The target is the type IV secretion system putative lipoprotein virB7, from Alphaproteobacteria.

Target sequence: MKRIVLAASAALTLAACQPATEPLDGRWQVQQIAGASLGEDVDIWMAFDTANETITGFTGCNDFTAPLSSFSETIAIGPVSEVPAECASIAAATDEQRFLMVLPQVQRQILRGRSLELLPAASGSETLIRLRREDAEG

Starting binder sequence: NEEILQSFLNLAKRYQRYGKSKGISGEEIYERVLKYVKENPEKFDGLAEEIIKQLEERREEFLAA

Computed backbone of the complex, before any changes:
């Protein structure tokens, strides 16, 4: 009696309707910026946290955070805050600058499976940043 | 495009100062930057030739950065 009645209660409806994670959430490896690949040893990644409206990541040189606003395919990235560090190479310094230059232009996202594209507002515009989701094993 | 060009030229000066602070000769750093731009033109938004021109025309300015 007790378990059958409780199983039919409103508590089941809350679990079924709650999206636990947004598809955008999690860690994404940058593959291309403005159509060009990163340097061989350059690592740039972004971790989205839509519930806390925050991005954390690595620019290739510095750890960073930024405010995040997202709704459907619309996305905005606020001013970047960095933890200053020296770049290991000219390649990392170059790719960091390319990354930071395009981030404020991002206004749309297209997510397809493990691929994410960040784009400016205008339709028909070229992708600003192309990313792939990181696997749990890295 | 003028803002983007200046951003890359400022990056070259920053890297010049960084490398000199690590004890690398200014000429070696200058040559490394120039070589990198020549070998990776696709990273410079179509501005690689102009960046190279500026680096070469203003060589002493970049060495002194």
């Amino acid at each position: 009696m007790k378990r059958i009645v409780l199983a039919a209660s409103a508590a089941l409806t809350l679990a079924a309707c709650q999206p636990a994670t947004e598809p955008l959430d999690g860690r994404w490896q940058v593959q291309q910026i403005a159509g060009a690949s990163l340097g061989e040893d350059v690592d740039i990644w972004m971790a989205f946290d839509t519930a806390n409206e925050t991005i954390t990541g690595f620019t290739g040189c510095n750890d960073f955070t930024a405010p995040l606003s997202s709704f459907s395919e619309t996305i905005a990235i606020g001013p970047v805050s960095e933890v200053p560090a020296e770049c290991a190479s000219i390649a990392a310094a170059t790719d960091e600058q390319r990354f930071l230059m395009v981030l404020p232009q991002v206004q749309r996202q297209i997510l397809r499976g493990r691929s994410l594209e960040l784009l400016p507002a205008a339709s028909g515009s070229e992708t600003l940043i192309r990313l792939r989701r990181e696997d749990a094993e890295g | 495009n003028e803002e983007i060009l200046q951003s890359f030229l400022n990056l070259a000066k920053r890297y010049q100062r960084y490398g000199k602070s690590k004890g690398i000769s200014g000429e070696e750093i200058y040559e490394r930057v120039l070589k990198y731009v020549k070998e990776n033109p696709e990273k410079f938004d179509g501005l690689a030739e102009e960046i190279i021109k500026q680096l070469e025309e203003r060589r002493e300015e970049f060495l002194a950065a």

All structures and outcomes here are model predictions, so experiments might show something different.

The first mutant carries R14Y, in helix 1 of the binder, and the modelled interface deteriorates relative to the start. R14 only grazes the target's E96 and Q97, and the tyrosine has no lasting contact at all. A positive charge near the acidic E96 may be useful even without a salt bridge. The starting sequence remains the working design.

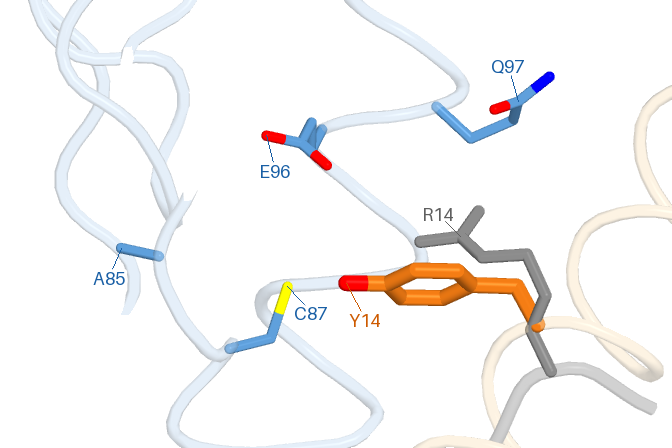
R14Y, with the old side chain in gray, the new one in orange and target residues A85, C87, E96 and Q97 in blue. Throughout, dashed lines are the polar contacts of just the one model drawn; the discussion ignores those that don't recur across predictions.

With K22F, further along helix 1, the modelled interface deteriorates sharply. The lysine forms a salt bridge with the target's E86, which a phenyl ring cannot do. Losing that pairing is a plausible cause, but the mutant cannot be placed reliably on the target, so its contacts are unknown. K22 stays.

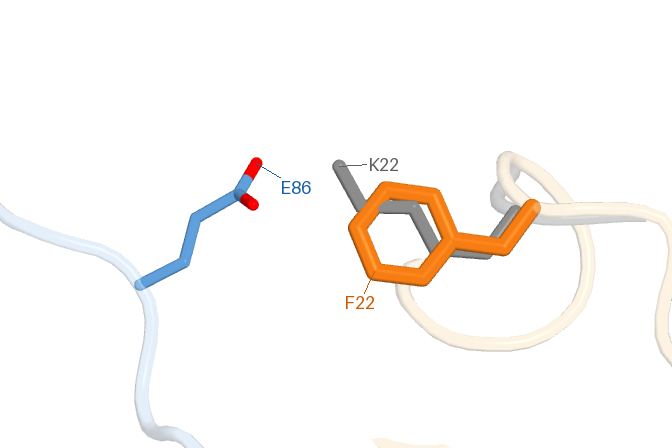
K22F, overlaid on the earlier design's pose, with target residue E86.

L11D, in the middle of helix 1, makes the modelled interface deteriorate. The leucine rests against A93, T94 and Q97 on the target's helix, whereas aspartate keeps only A93. Elsewhere, binder S7 and F8 gain packing against target Q97 and I90 respectively, and binder R14 gains a salt bridge to E96, while binder K43 comes off T94. The gains apparently fail to make up for putting a short, charged group in a hydrophobic packing position, and leucine is retained.

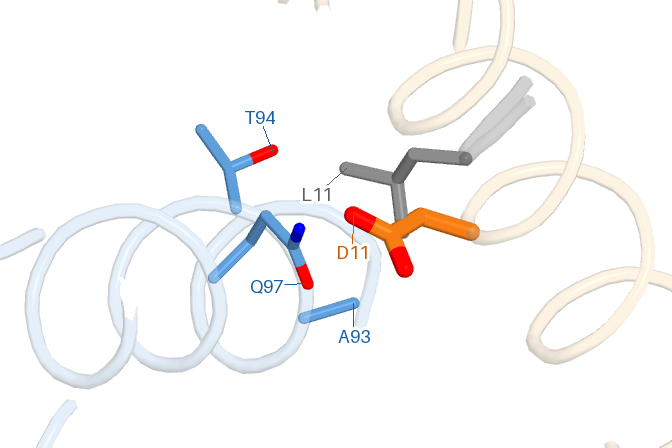
L11D beside target residues A93, T94 and Q97.

When the same position takes L11Q, the modelled interface also deteriorates. This mutant has no dependable bound arrangement to compare with the leucine's contacts on target A93, T94 and Q97. Glutamine is neutral and longer than aspartate, so the two results together suggest that the loss of a nonpolar side chain matters, beyond any effect of charge. The working design is unchanged.

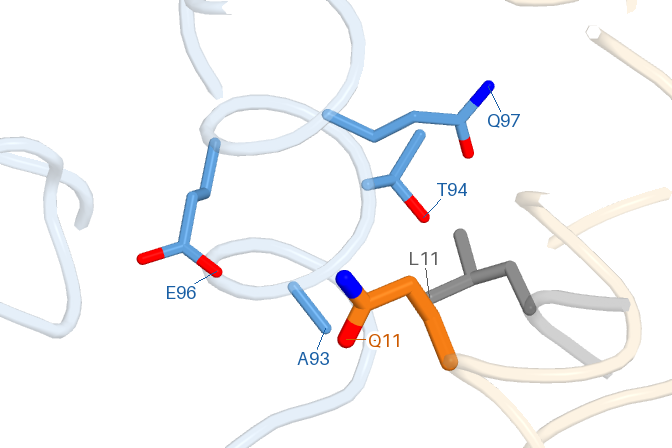
L11Q with target residues A93, T94, E96 and Q97.

F8W enlarges an aromatic residue in helix 1, and the modelled interface improves. Phenylalanine lies against the target's R98 alone, while tryptophan keeps that contact and extends to T94 and Q97. The broader indole ring probably helps by spanning neighbouring turns of the target helix, where even polar side chains offer carbon atoms to pack against. W8 enters the working design.

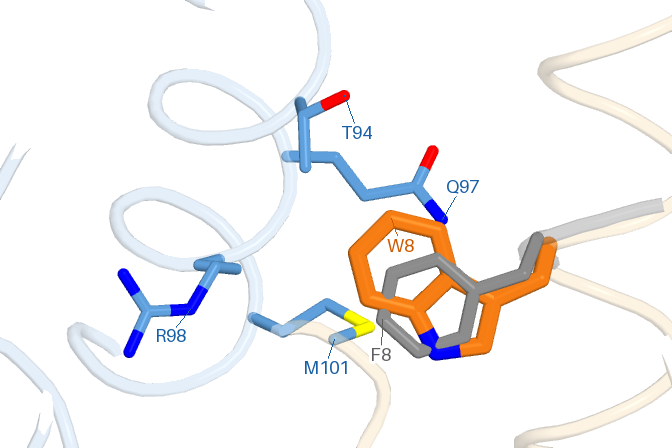
F8W and target residues T94, Q97, R98 and M101.

The modelled interface deteriorates with W8Y. Where tryptophan sits snugly on target T94, Q97 and R98, tyrosine only skims Q97, R98 and M101. Being aromatic and able to donate a hydrogen bond seems insufficient here, and the size and shape of the double ring are the likelier advantages. W8 is kept.

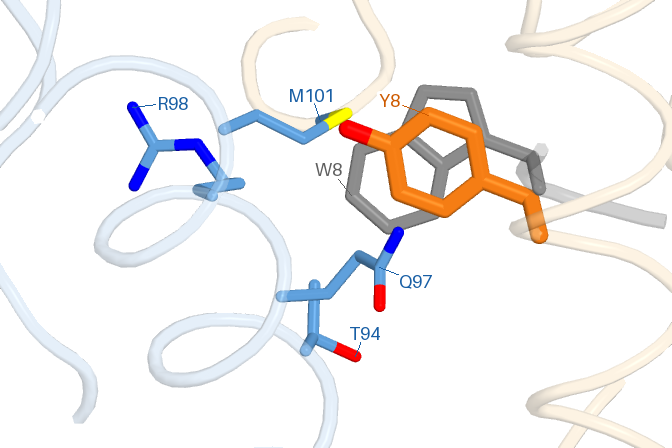
W8Y next to target residues T94, Q97, R98 and M101.

E42Y, in the binder loop after helix 2, leaves the modelled interface about the same. Glutamate brushes the target's A36, and tyrosine settles against it more fully. An alanine offers very little surface, which may be why the closer contact brings no clear benefit. The substitution is not carried forward.

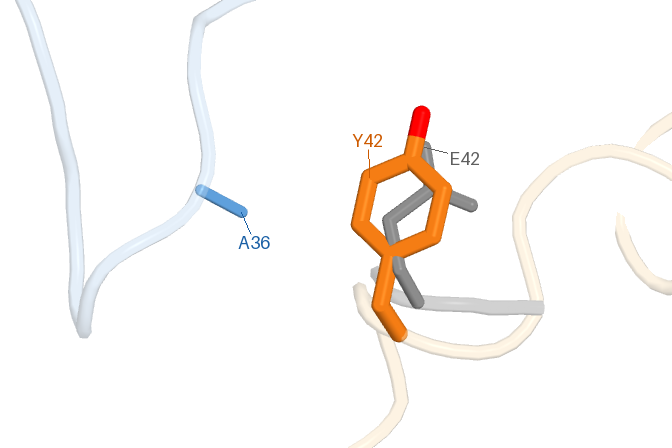
E42Y near target residue A36.

V33I adds a methyl group in helix 2, and the modelled interface improves. The contacts do not explain this, since valine packs against the target's I90 and isoleucine makes only marginal contact with it. Isoleucine might fill the space between the binder's own helices better, or help through its greater helix propensity, but both ideas are conjecture. The working design now has W8 and I33.

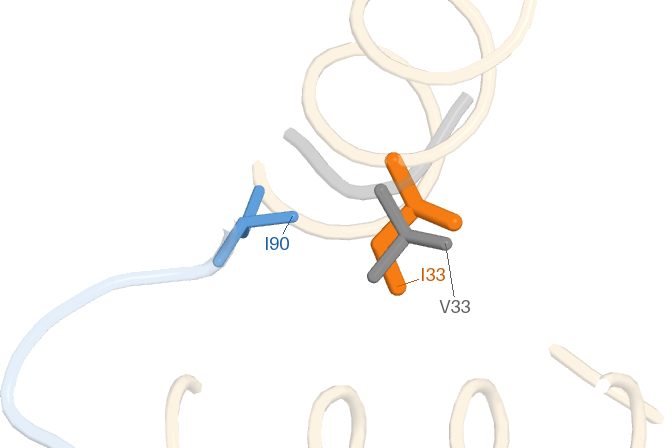
V33I alongside target residue I90.

Back in helix 1, L11S causes the modelled interface to deteriorate severely. In the working design the leucine covers target A93 and Q97, whereas serine hardly reaches Q97. Binder Y18 gains packing on the target's C87, evidently without compensating. Serine is both small and polar, which strengthens the inference that position 11 needs hydrophobic bulk, and L11 stays.

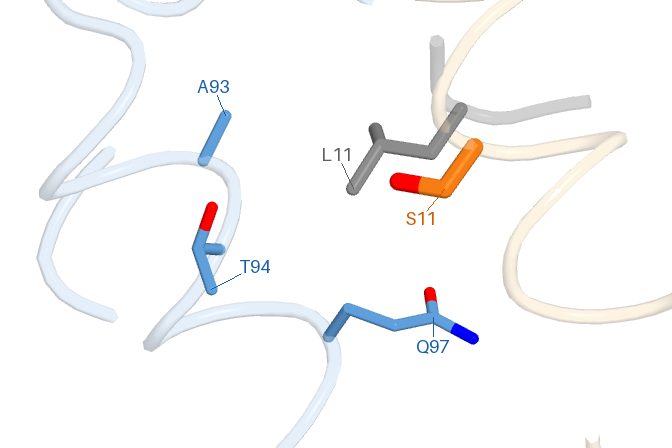
L11S with target residues A93, T94 and Q97.

The loop substitution F44N brings a large deterioration of the modelled interface. The phenyl ring leans on the target's T94, while asparagine holds no persistent contact with the target. The ring likely covers the threonine's methyl group in a way that a small amide cannot. A new hydrogen bond from binder K43 to the backbone of target S37 does not rescue the mutant, so F44 is retained.

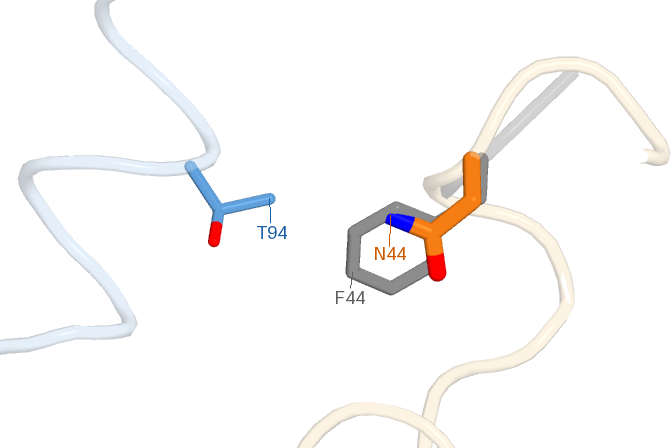
F44N beside target residue T94.

With I4W, near the start of helix 1, the modelled interface deteriorates. Locally the change looks attractive, because isoleucine just reaches the target's M101 and tryptophan packs against it. However, binder K43 loses its packing on target T94, along with its proximity to the like-charged R98. Separating two positive charges should not hurt in itself, so the cost may come from the bulky ring shifting how the binder sits over T94. The working design keeps I4.

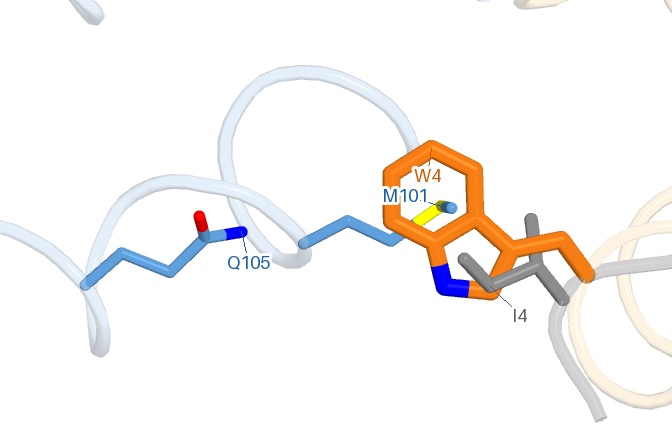
I4W with target residues M101 and Q105.

W8Y comes up again, now with I33 present, and the modelled interface deteriorates steeply. Here tryptophan spans target T94, Q97, R98 and M101, while tyrosine holds on to only Q97 and M101. In both backgrounds tyrosine gives up the packing on T94 and R98, which points to that coverage as part of tryptophan's value. W8 remains.

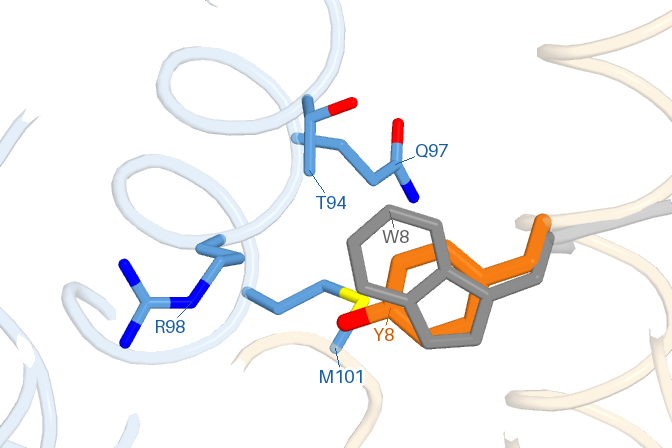
W8Y in the I33 background, with target residues T94, Q97, R98 and M101.

D45N swaps an acid for its neutral amide in the binder loop, and the modelled interface improves. Aspartate has no stable target contact, and asparagine only lightly meets the target's M101. Some distance away, binder Y18 gains a hydrogen bond to the backbone of target C87. The benefit could come from removing a charge near a nonpolar side chain or from a small adjustment of the whole binder, and the contacts cannot separate the two. N45 joins W8 and I33 in the working design.

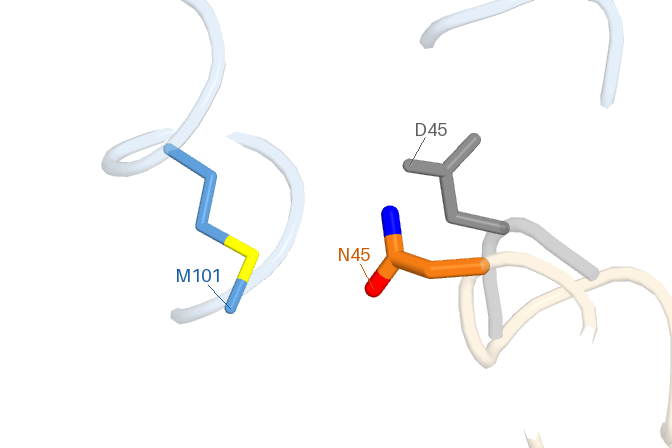
D45N near target residue M101.

The modelled interface deteriorates greatly under Y36R, in helix 2. The tyrosine lies across target I90, A91 and T94, a largely nonpolar patch that suits a flat ring. No trustworthy placement emerges for the arginine mutant, but a flexible, charged side chain is presumably a poor match for that surface. Y36 is kept.

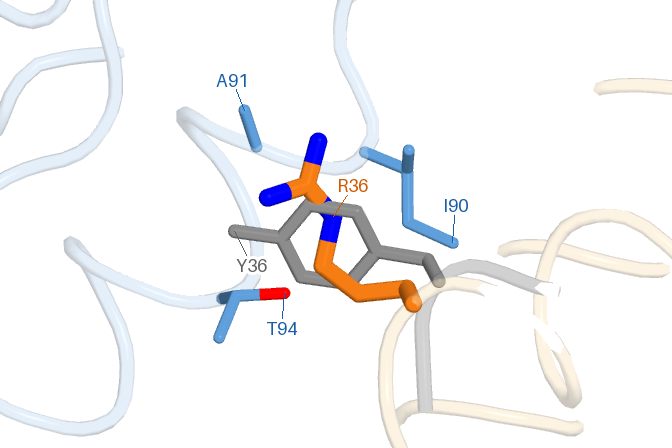
Y36R and target residues I90, A91 and T94.

After E42I in the loop, the modelled interface is essentially unchanged. Like tyrosine before it, isoleucine turns the glutamate's glancing contact with target A36 into real packing. Acidic, aromatic and branched aliphatic side chains all fare alike here, suggesting a tolerant position that contributes little. E42 stays.

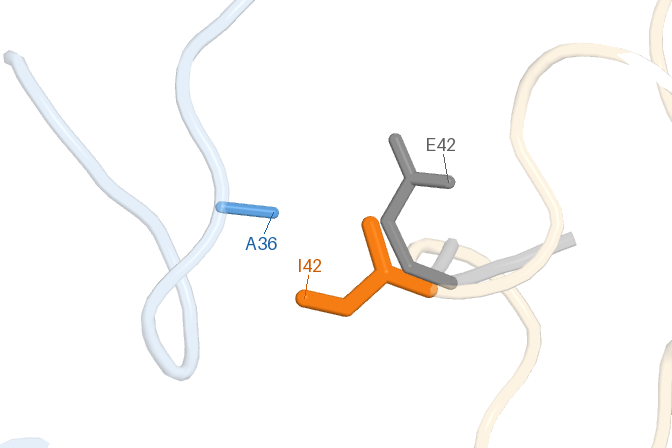
E42I beside target residue A36.

Y15I puts a smaller, branched side chain in helix 1, and the modelled interface improves. Tyrosine contacts target S89 and I90 and donates a hydrogen bond to the I90 backbone, whereas isoleucine nestles against I90 and A93. That hydrogen bond is lost, as is the one from binder Y18 to the target's C87 backbone. A better match between aliphatic surfaces seems to outweigh both, perhaps because hydrogen bonds that compete with water yield little net gain. I15 is taken into the working design.

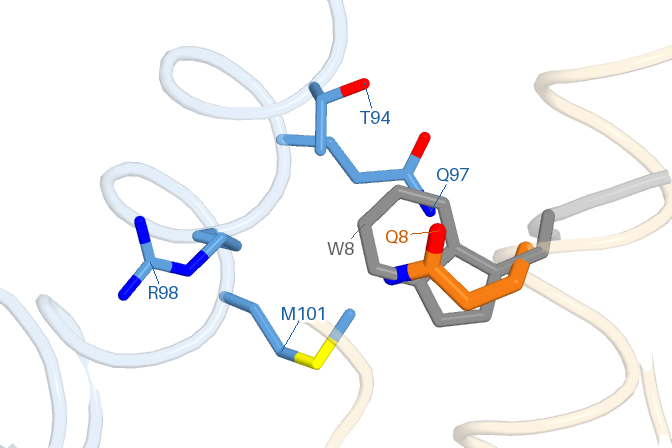
W8Q with target residues T94, Q97, R98 and M101.

One correction to the order: W8Q is tested just before Y15I, while the working design still has Y15, and it makes the modelled interface deteriorate sharply. Tryptophan's packing across target T94, Q97, R98 and M101 shrinks to faint contact with Q97 and M101, probably because a narrow, polar side chain cannot replace the broad ring. W8 is therefore retained, and Y15I is made on that background.

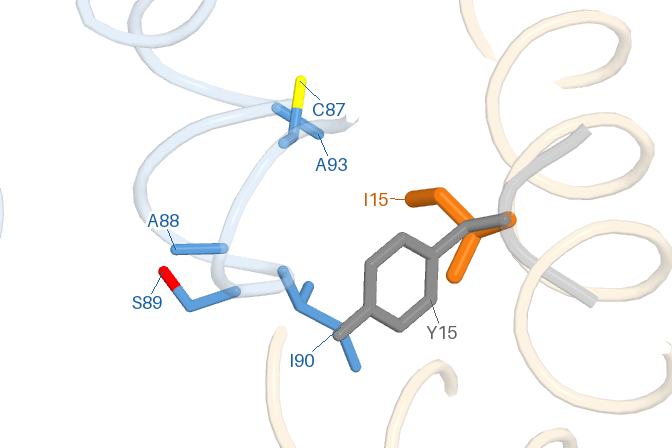
Y15I with target residues C87, A88, S89, I90 and A93.

With R32Y, in helix 2 of the design carrying I15, the modelled interface deteriorates sharply. The arginine has only a fleeting contact with target I90, and the mutant's position on the target is too uncertain to interpret. The contacts therefore do not account for so large an effect, and R32 is retained.

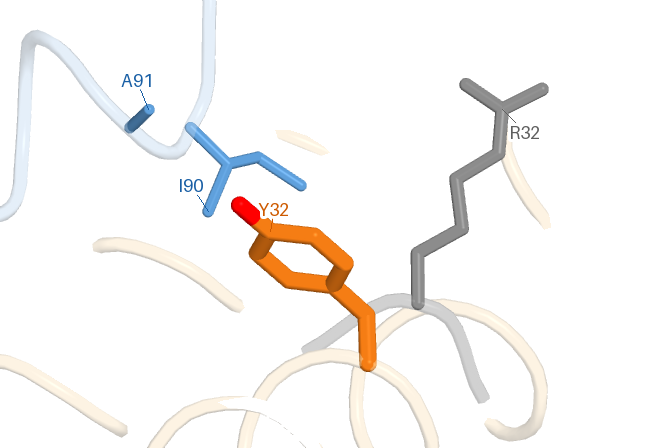
R32Y next to target residues I90 and A91.

The best design overall combines F8W, Y15I, V33I and D45N. Its modelled interface is greatly improved over the start and is predicted with confidence.

Final binder sequence: NEEILQSWLNLAKRIQRYGKSKGISGEEIYERILKYVKENPEKFNGLAEEIIKQLEERREEFLAA

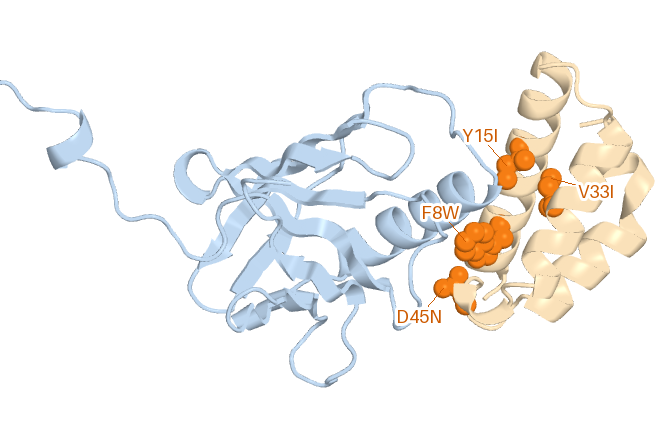
The whole final complex, with the target in pale blue, the binder in pale orange and the side chains that differ from the start as orange spheres.

The predictions favor a binder that covers the target's helical surface from I90 to M101 with well-fitted hydrophobic side chains. In binder helix 1, that means tryptophan at position 8 across target T94, Q97, R98 and M101, leucine at 11 on A93 and Q97, and isoleucine at 15 on I90 and A93. The binder's aromatic Y36 and F44 both meet target T94, with Y36 also covering I90 and A91.

Around this core, binder I4 rests on target M101, binder Y18 on target E86, and binder S7 makes a backbone hydrogen bond to target Q97. Binder K43 lies against target T94 and R98 and forms a salt bridge with D95. S7, Y18 and K43 are never substituted, so their importance is untested. The predictions also prefer I33 and N45 in the binder, for reasons the direct contacts leave unclear.

They disfavor smaller side chains at binder position 8, polar or charged replacements at 11, 36 and 44, and tryptophan at 4. The aromatic replacements tried for binder R14, K22 and R32 are also best avoided, even though the K22 salt bridge to target E86 is not among the final design's main contacts. Extra packing on target A36 from position 42 brings no predicted gain, so the fit along the target helix appears to matter more than added contact at its edges.